Researcher: The target is a bacterial BolA family transcriptional regulator. Its site spans a helical face and neighbouring strands.

The target sequence: MITSETLTSYVRKAMPDAQVSVTDKTGALDHLAVRIVSNAFKDKNLLDRHRMVYQALNEPMKDGRIHALEIKADTPDGN

The starting nanobody: EVQLVESGGGLVQPGGSLRLSCAASGFISKRSVHSWVRQAPGKGLEWVATISDYGGSTDYVDSVKGRFTISRDNAKKSLYLQMNSLRAEDTAVYYCARFDPLNPDDLYRGQGTLVTVSS

Folding the sequences together gives this model.
């Protein structure tokens, strides 16, 4: 399992301006809904936004700290 | 090993409709993000539509908004594109594409299905 703080640090390594909100959907910290707000998503389609998030979280995905991830990836202006 | 097979293409008149299907064989995660991309004759690839993991979010290129609908059926390991109000400029080979959340650098694409919109 992964803490919200550690998850945020992975995301901010890739997207330094990211604001990250984490919801634990199961109570076991293995199925997470994350909302990430960053200018890095500007002009990126949904496919690329999701790839960017999975790339940032690749280590905890591969080592099993994250089992399931639902992603909402927005820019600060809400587009 | 995973293979993606598109189907449902054909010749249709302007204003018509087609429904494209993409069937996956082999193991496929319910977590995969899927897209339809297209390549018009003599042009590069254009992203058309994306549907997120669990099917919770969809996104479209502006030129197809309101006309095309992407959907998925995880139990059947299938991806769909409903195309309405077709125009000549929609003529292209349509490919489904996906990536594995554990290997996001590797994007997979099928062989494509041809859609021709002509009078």
């Amino acid at each position: 399992m992964i803490t919200s703080e550690t998850l945020t640090s992975y995301v901010r390594k890739a997207m330094p301006d990211a604001q990250v909100s984490v919801t634990d959907k199961t109570g076991a910290l293995d199925h997470l809904a994350v909302r990430i707000v960053s200018n890095a998503f500007k002009d990126k389609n949904l496919l690329d936004r999701h790839r960017m998030v999975y790339q940032a979280l690749n280590e905890p995905m591969k080592d099993g700290r994250i089992h399931a991830l639902e992603i909402k990836a927005d820019t600060p202006d809400g587009n | 090993e995973v293979q993606l097979v598109e189907s449902g293409g054909g010749l249709v008149q302007p204003g018509g409709s087609l429904r494209l299907s993409c069937a996956a064989s082999g193991f496929i995660s319910k977590r995969s993000v899927h897209s339809w991309v297209r390549q018009a004759p003599g042009k590069g690839l254009e992203w058309v539509a994306t549907i997120s993991d669990y099917g919770g979010s969809t996104d479209y290129v502006d030129s197809v908004k309101g006309r095309f609908t992407i959907s998925r059926d995880n139990a059947k390991k299938s991806l769909y594109l409903q195309m309405n109000s077709l125009r000549a400029e929609d003529t292209a080979v349509y490919y489904c594409a996906r990536f594995d959340p554990l290997n996001p650098d590797d994007l997979y694409r099928g062989q494509g299905t041809l859609v021709t919109v002509s009078s």

Modeller: All structures and binding effects here are computed, not measured. Numbering is sequential along each chain, without an antibody scheme. The binder's CDR3 loop lies against the helical face, while CDR1 and CDR2 also reach the strands.

Researcher: What about threonine in place of Ser32 in CDR1, with aspartate in place of Tyr54 in CDR2? The serine has no steady partner; the tyrosine rests against target Glu70.

Modeller: The mutant ranks worse, with no reliable binding pose. Aspartate may repel Glu70, but either mutation could be responsible.

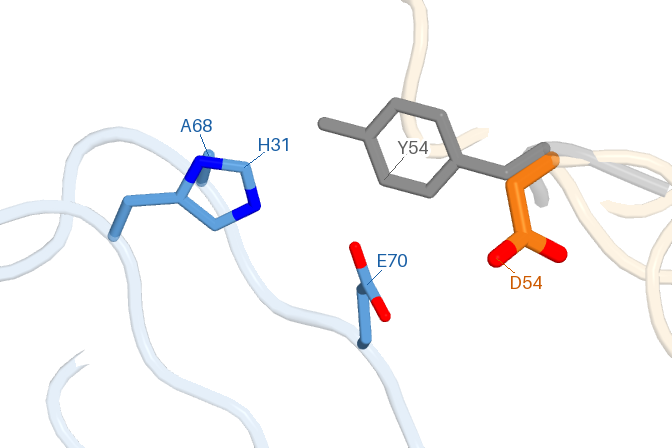
Aspartate in place of binder Tyr54, overlaid on the earlier pose, with the old side chain gray, the new orange, and target His31, Ala68 and Glu70 blue. Throughout, dashed lines are the polar contacts of just the one model drawn; only those that persist from model to model count as bonds in the text.

Researcher: And tyrosine in place of Asp59, a CDR2 residue touching target Leu46?

Modeller: Predicted affinity rises, making this the working design. The pose shifts: Tyr59 lies against target Leu46 and His50 and hydrogen-bonds to the Ile71 backbone, while binder Val33 moves onto target Tyr54. The ring probably covers nonpolar surface while delivering its hydroxyl to the strand.

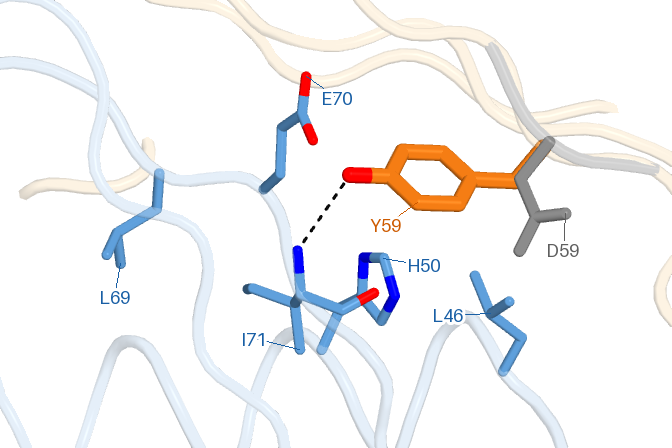
Tyrosine in place of Asp59 near target Leu46, His50 and Ile71, with the old binder overlaid on the new pose.

Researcher: Suppose we put aspartate in place of Tyr59, which makes those contacts, and proline in place of Asp106, unengaged in CDR3?

Modeller: It ranks far worse and cannot be placed confidently. Losing the tyrosine probably matters, though proline could also distort the loop.

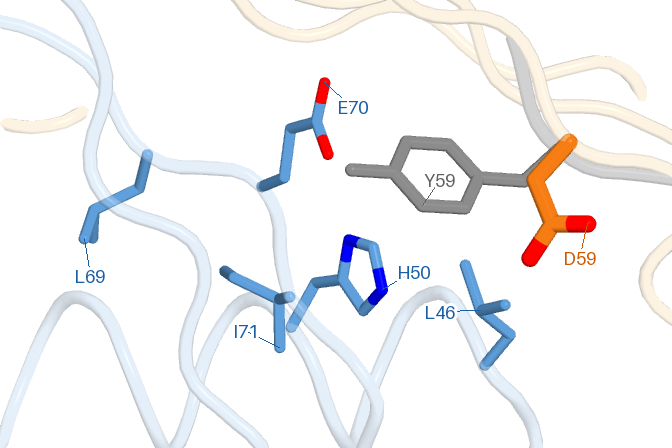
Aspartate in place of Tyr59, overlaid near target Leu46, His50 and Ile71.

Researcher: How about tryptophan in place of Tyr59, plus tyrosine in place of Arg31, CDR1's hydrogen bond to the target His67 backbone?

Modeller: Predicted affinity falls steeply, and the pose is uncertain. Tryptophan is bulkier and lacks the hydroxyl, but losing arginine may contribute too.

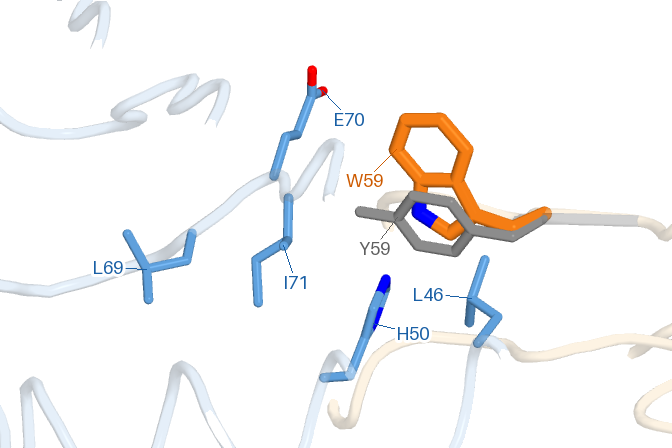
Tryptophan in place of Tyr59, overlaid near target Leu46, His50 and Ile71.

Researcher: Lysine in place of Thr50, which touches target Leu46, and tyrosine in place of Asn103, which grazes target Lys62?

Modeller: The pair is expected to hurt badly, with no dependable pose. One possible cause is a long, charged side chain crowding nonpolar Leu46.

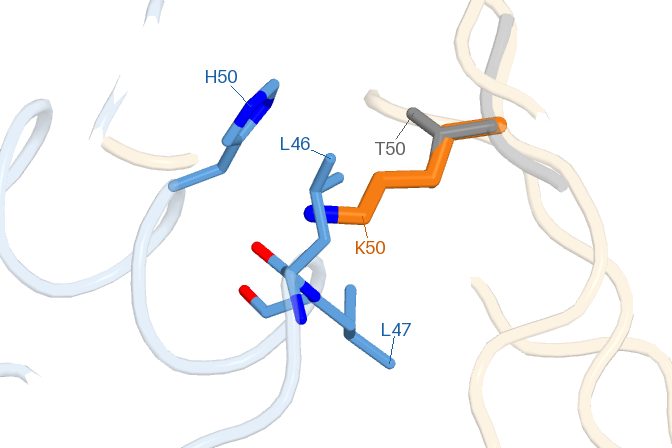
Lysine in place of Thr50, overlaid near target Leu46, Leu47 and His50.

Researcher: Within CDR2, what about aspartate in place of Ser52, which lacks steady contacts, and threonine in place of Ser57, which hydrogen-bonds to target Glu70?

Modeller: Together they are predicted to be advantageous, and both are kept. Thr57 retains that bond, and Asp52 brushes target Leu69 and Glu70. These similar contacts leave the gain unexplained.

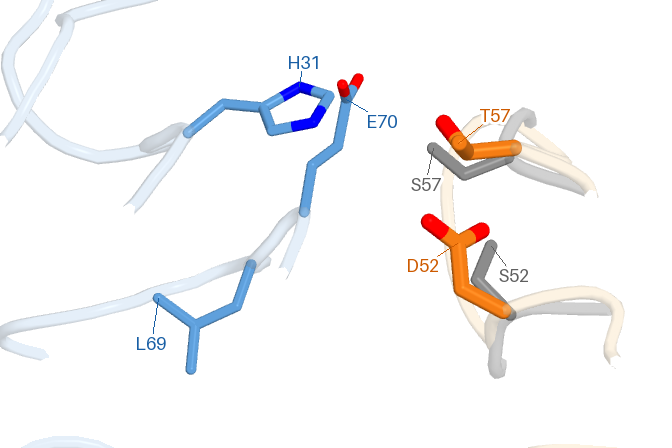
Aspartate in place of Ser52 and threonine in place of Ser57, near target His31, Leu69 and Glu70.

Researcher: Take isoleucine in place of binder Tyr54, now against target His31, His67 and Ala68, with aspartate in place of Tyr59, the link to target Ile71.

Modeller: That ranks far worse. Ile54 keeps only Ala68, and Asp59 only target Leu46. Both smaller side chains seem to lack the rings' reach.

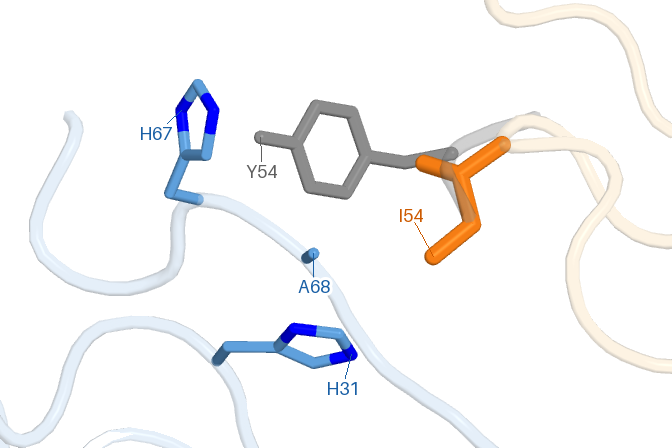
Isoleucine in place of binder Tyr54, near target His31, His67 and Ala68.

Researcher: Serine in place of Thr57, target Glu70's partner, and valine in place of Pro101, which rests on target Tyr54 from CDR3?

Modeller: The ranking holds about level, and neither is adopted. Val101 adds target Met61, perhaps offsetting lost hydrogen bonds to target Glu70 and Ile71.

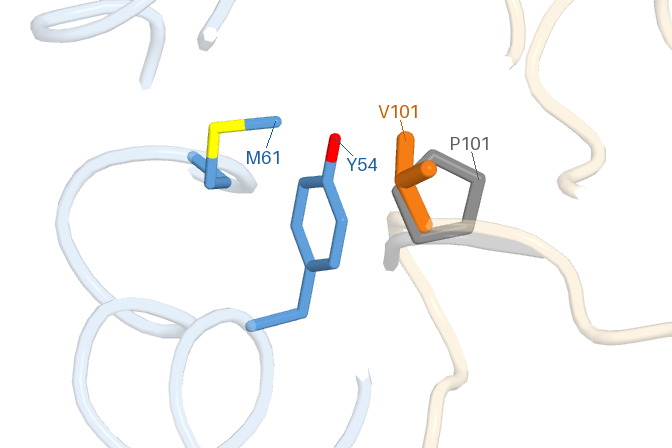
Valine in place of Pro101, near target Tyr54 and Met61.

Researcher: And valine in place of Pro101 alone, at that same contact?

Modeller: It is predicted to be tolerated, without enough gain to keep. Valine again reaches Met61, but binder Pro104 loses its packing against target Arg51, possibly an even trade.

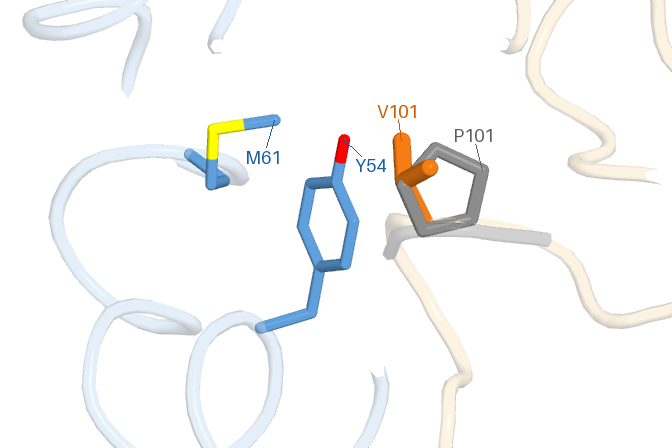
Valine in place of Pro101, beside target Tyr54 and Met61.

Researcher: What of arginine in place of Tyr59, which meets target Leu46, His50 and Ile71?

Modeller: Predicted affinity falls sharply, and no trustworthy pose emerges. A flexible, charged chain apparently cannot replace this ring and its hydroxyl.

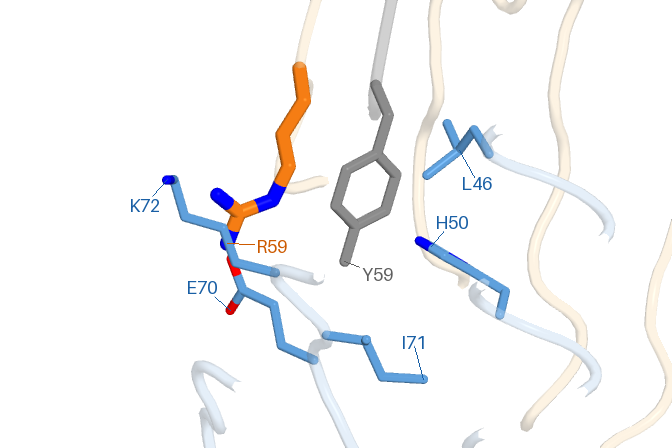
Arginine in place of Tyr59, near target Leu46, His50 and Ile71.

Researcher: Threonine in place of Gly55 in CDR2, and lysine in place of Asp106? Neither original holds a steady contact.

Modeller: This ranks better and becomes the working design. Thr55 meets target His31, while Lys106 skims target Arg51. The added packing may help, but the two effects cannot be separated.

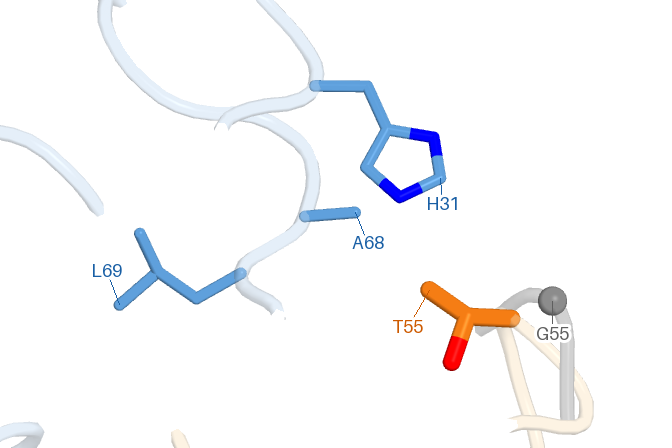
Threonine in place of Gly55, near target His31, Ala68 and Leu69.

Researcher: Consider aspartate in place of Phe99 and tryptophan in place of Pro104. Both CDR3 residues touch target Arg51 and Tyr54, and the phenylalanine also reaches Leu47.

Modeller: They are predicted to be severely damaging, leaving the pose unresolved. Charge in a nonpolar contact and added bulk could both interfere.

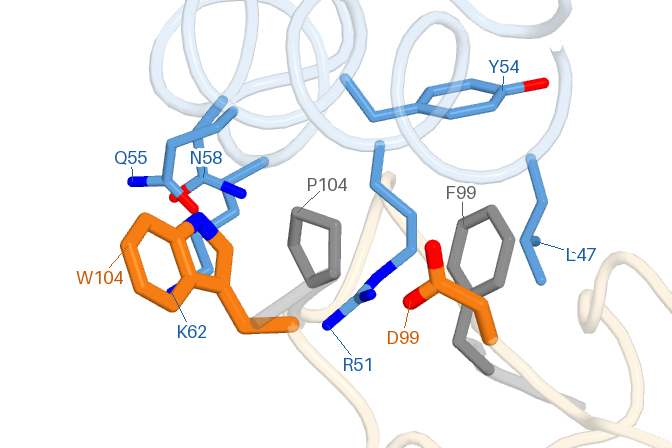
Aspartate in place of Phe99 and tryptophan in place of Pro104, overlaid near target Leu47, Arg51 and Tyr54.

Researcher: Does valine in place of Pro101, still against target Tyr54, matter in this working design?

Modeller: Predicted affinity hardly moves, so proline stays. Valine reaches target Met61 while binder Val33 loses target Tyr54, suggesting another trade.

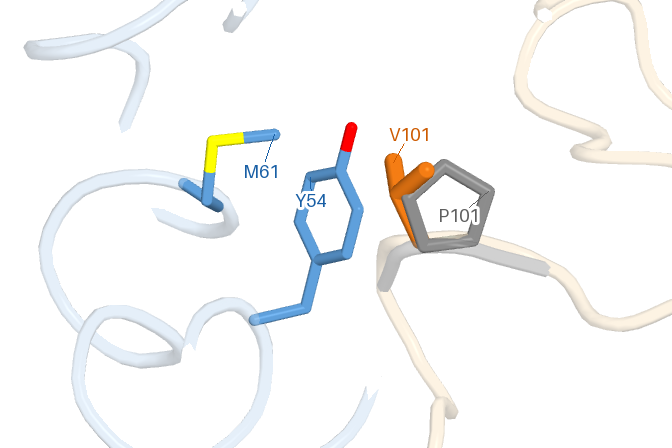
Valine in place of Pro101, with target Tyr54 and Met61.

Researcher: What about aspartate in place of binder Tyr54 alone? The ring now sits against target Ala68.

Modeller: It ranks far worse. Aspartate only grazes target His67 and Ala68, and binder Thr57 loses its packing against target Glu70. A short, charged group probably covers this patch poorly.

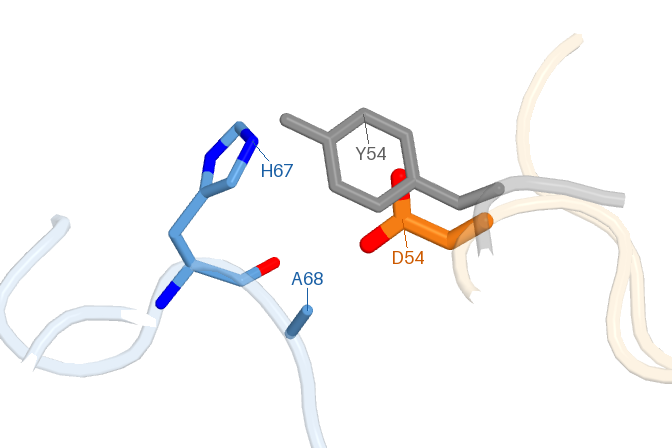
Aspartate in place of binder Tyr54, near target His67 and Ala68.

Researcher: In CDR3, tyrosine in place of Asp105 and arginine in place of Leu107? The aspartate makes a backbone hydrogen bond with target Arg51; the leucine touches target Leu47 and Arg51.

Modeller: Predicted affinity falls heavily, with no convincing pose. Repulsion between the arginines is plausible, though the tyrosine may share the blame.

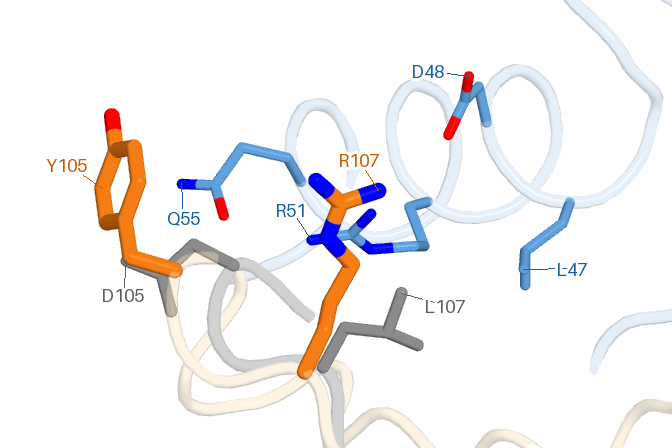
Tyrosine in place of Asp105 and arginine in place of Leu107, overlaid near target Leu47, Arg51 and Gln55.

Researcher: Glutamate in place of Phe99, on target Leu47, Arg51 and Tyr54, with isoleucine in place of Leu102, on target Asn58, Met61 and Lys62?

Modeller: This is expected to hurt greatly, and its placement is unclear. Burying glutamate may be costly, and isoleucine's branching might disturb the backbone hydrogen bond with Asn58.

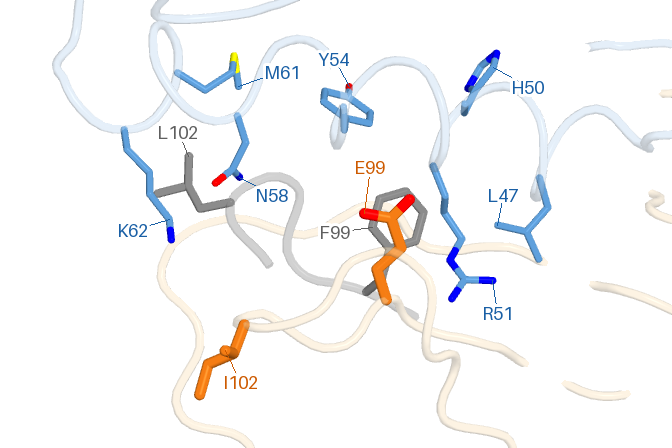
Glutamate in place of Phe99 and isoleucine in place of Leu102, overlaid near target Leu47, Tyr54, Asn58 and Met61.

Researcher: Valine in place of Ser35, a CDR1 contact with target Leu47?

Modeller: It ranks worse. Valine keeps that contact, but binder Leu107 loses target Leu47 and Arg51, perhaps because it is crowded out.

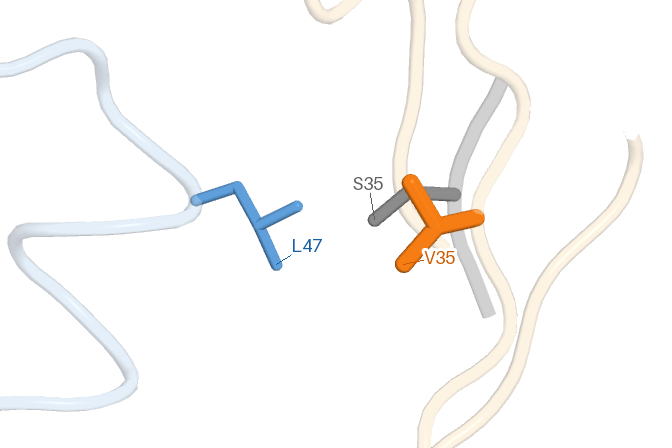
Valine in place of Ser35, beside target Leu47.

Researcher: Threonine in place of Arg31, bonded to target His67, and glutamate in place of Leu107, against target Leu47 and Arg51?

Modeller: The combination is predicted to be very damaging. Glu107 forms a salt bridge with Arg51, but Thr31 has no steady partner. The bridge apparently cannot repay the lost packing and hydrogen bond.

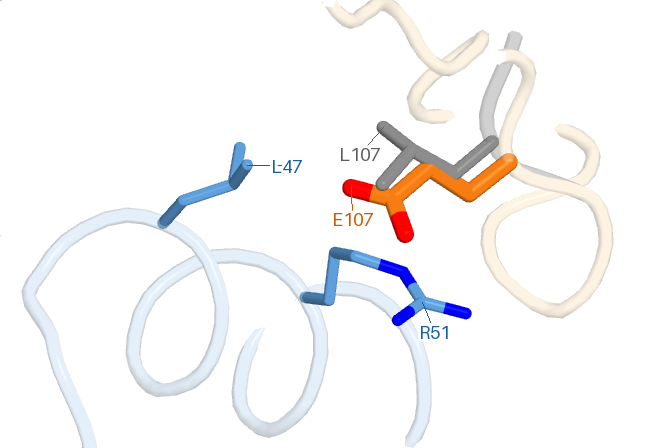
Glutamate in place of Leu107, near target Leu47 and Arg51.

Researcher: And tryptophan in place of Pro104 alone? Proline nestles against target Arg51, Tyr54 and Gln55, with a backbone hydrogen bond to Arg51.

Modeller: It ranks far worse, without a credible pose. The spot probably needs proline's compactness or its restraint on the loop.

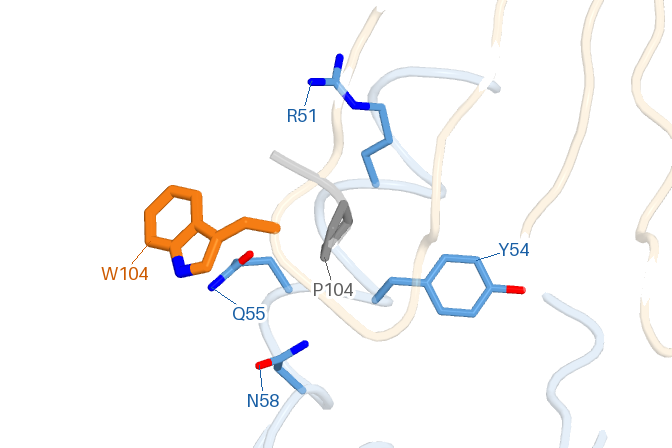
Tryptophan in place of Pro104, overlaid near target Arg51, Tyr54 and Gln55.

Researcher: Which design ranks best overall?

Modeller: The one carrying Asp52, Thr55, Thr57, Tyr59 and Lys106. It ranks far better than the start, with a confidently predicted interface.

Its sequence: EVQLVESGGGLVQPGGSLRLSCAASGFISKRSVHSWVRQAPGKGLEWVATIDDYTGTTYYVDSVKGRFTISRDNAKKSLYLQMNSLRAEDTAVYYCARFDPLNPDKLYRGQGTLVTVSS

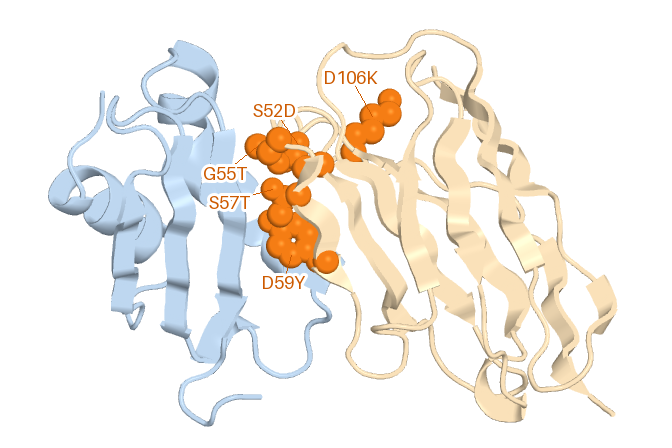
The final complex, with the target pale blue, the binder pale orange and changed side chains as orange spheres.

Researcher: What does this target want from a binder?

Modeller: The predictions favor tyrosine at binder position 59, covering target Leu46 and His50 while bonding to the Ile71 backbone. Along the strands, they favor the binder's Tyr54 ring against Ala68. Threonines at 55 and 57 suit target His31 and Glu70, though each gain comes with a second mutation.

On the helical face, they favor nonpolar CDR3 side chains, most clearly compact Pro104. Phe99, Leu102 and Leu107 also look worth keeping, as does CDR1's Arg31, on evidence from paired mutations. Position 101 accepts proline or valine. The predictions argue against charged replacements for the rings and Leu107, and against extra bulk at 35 or 104.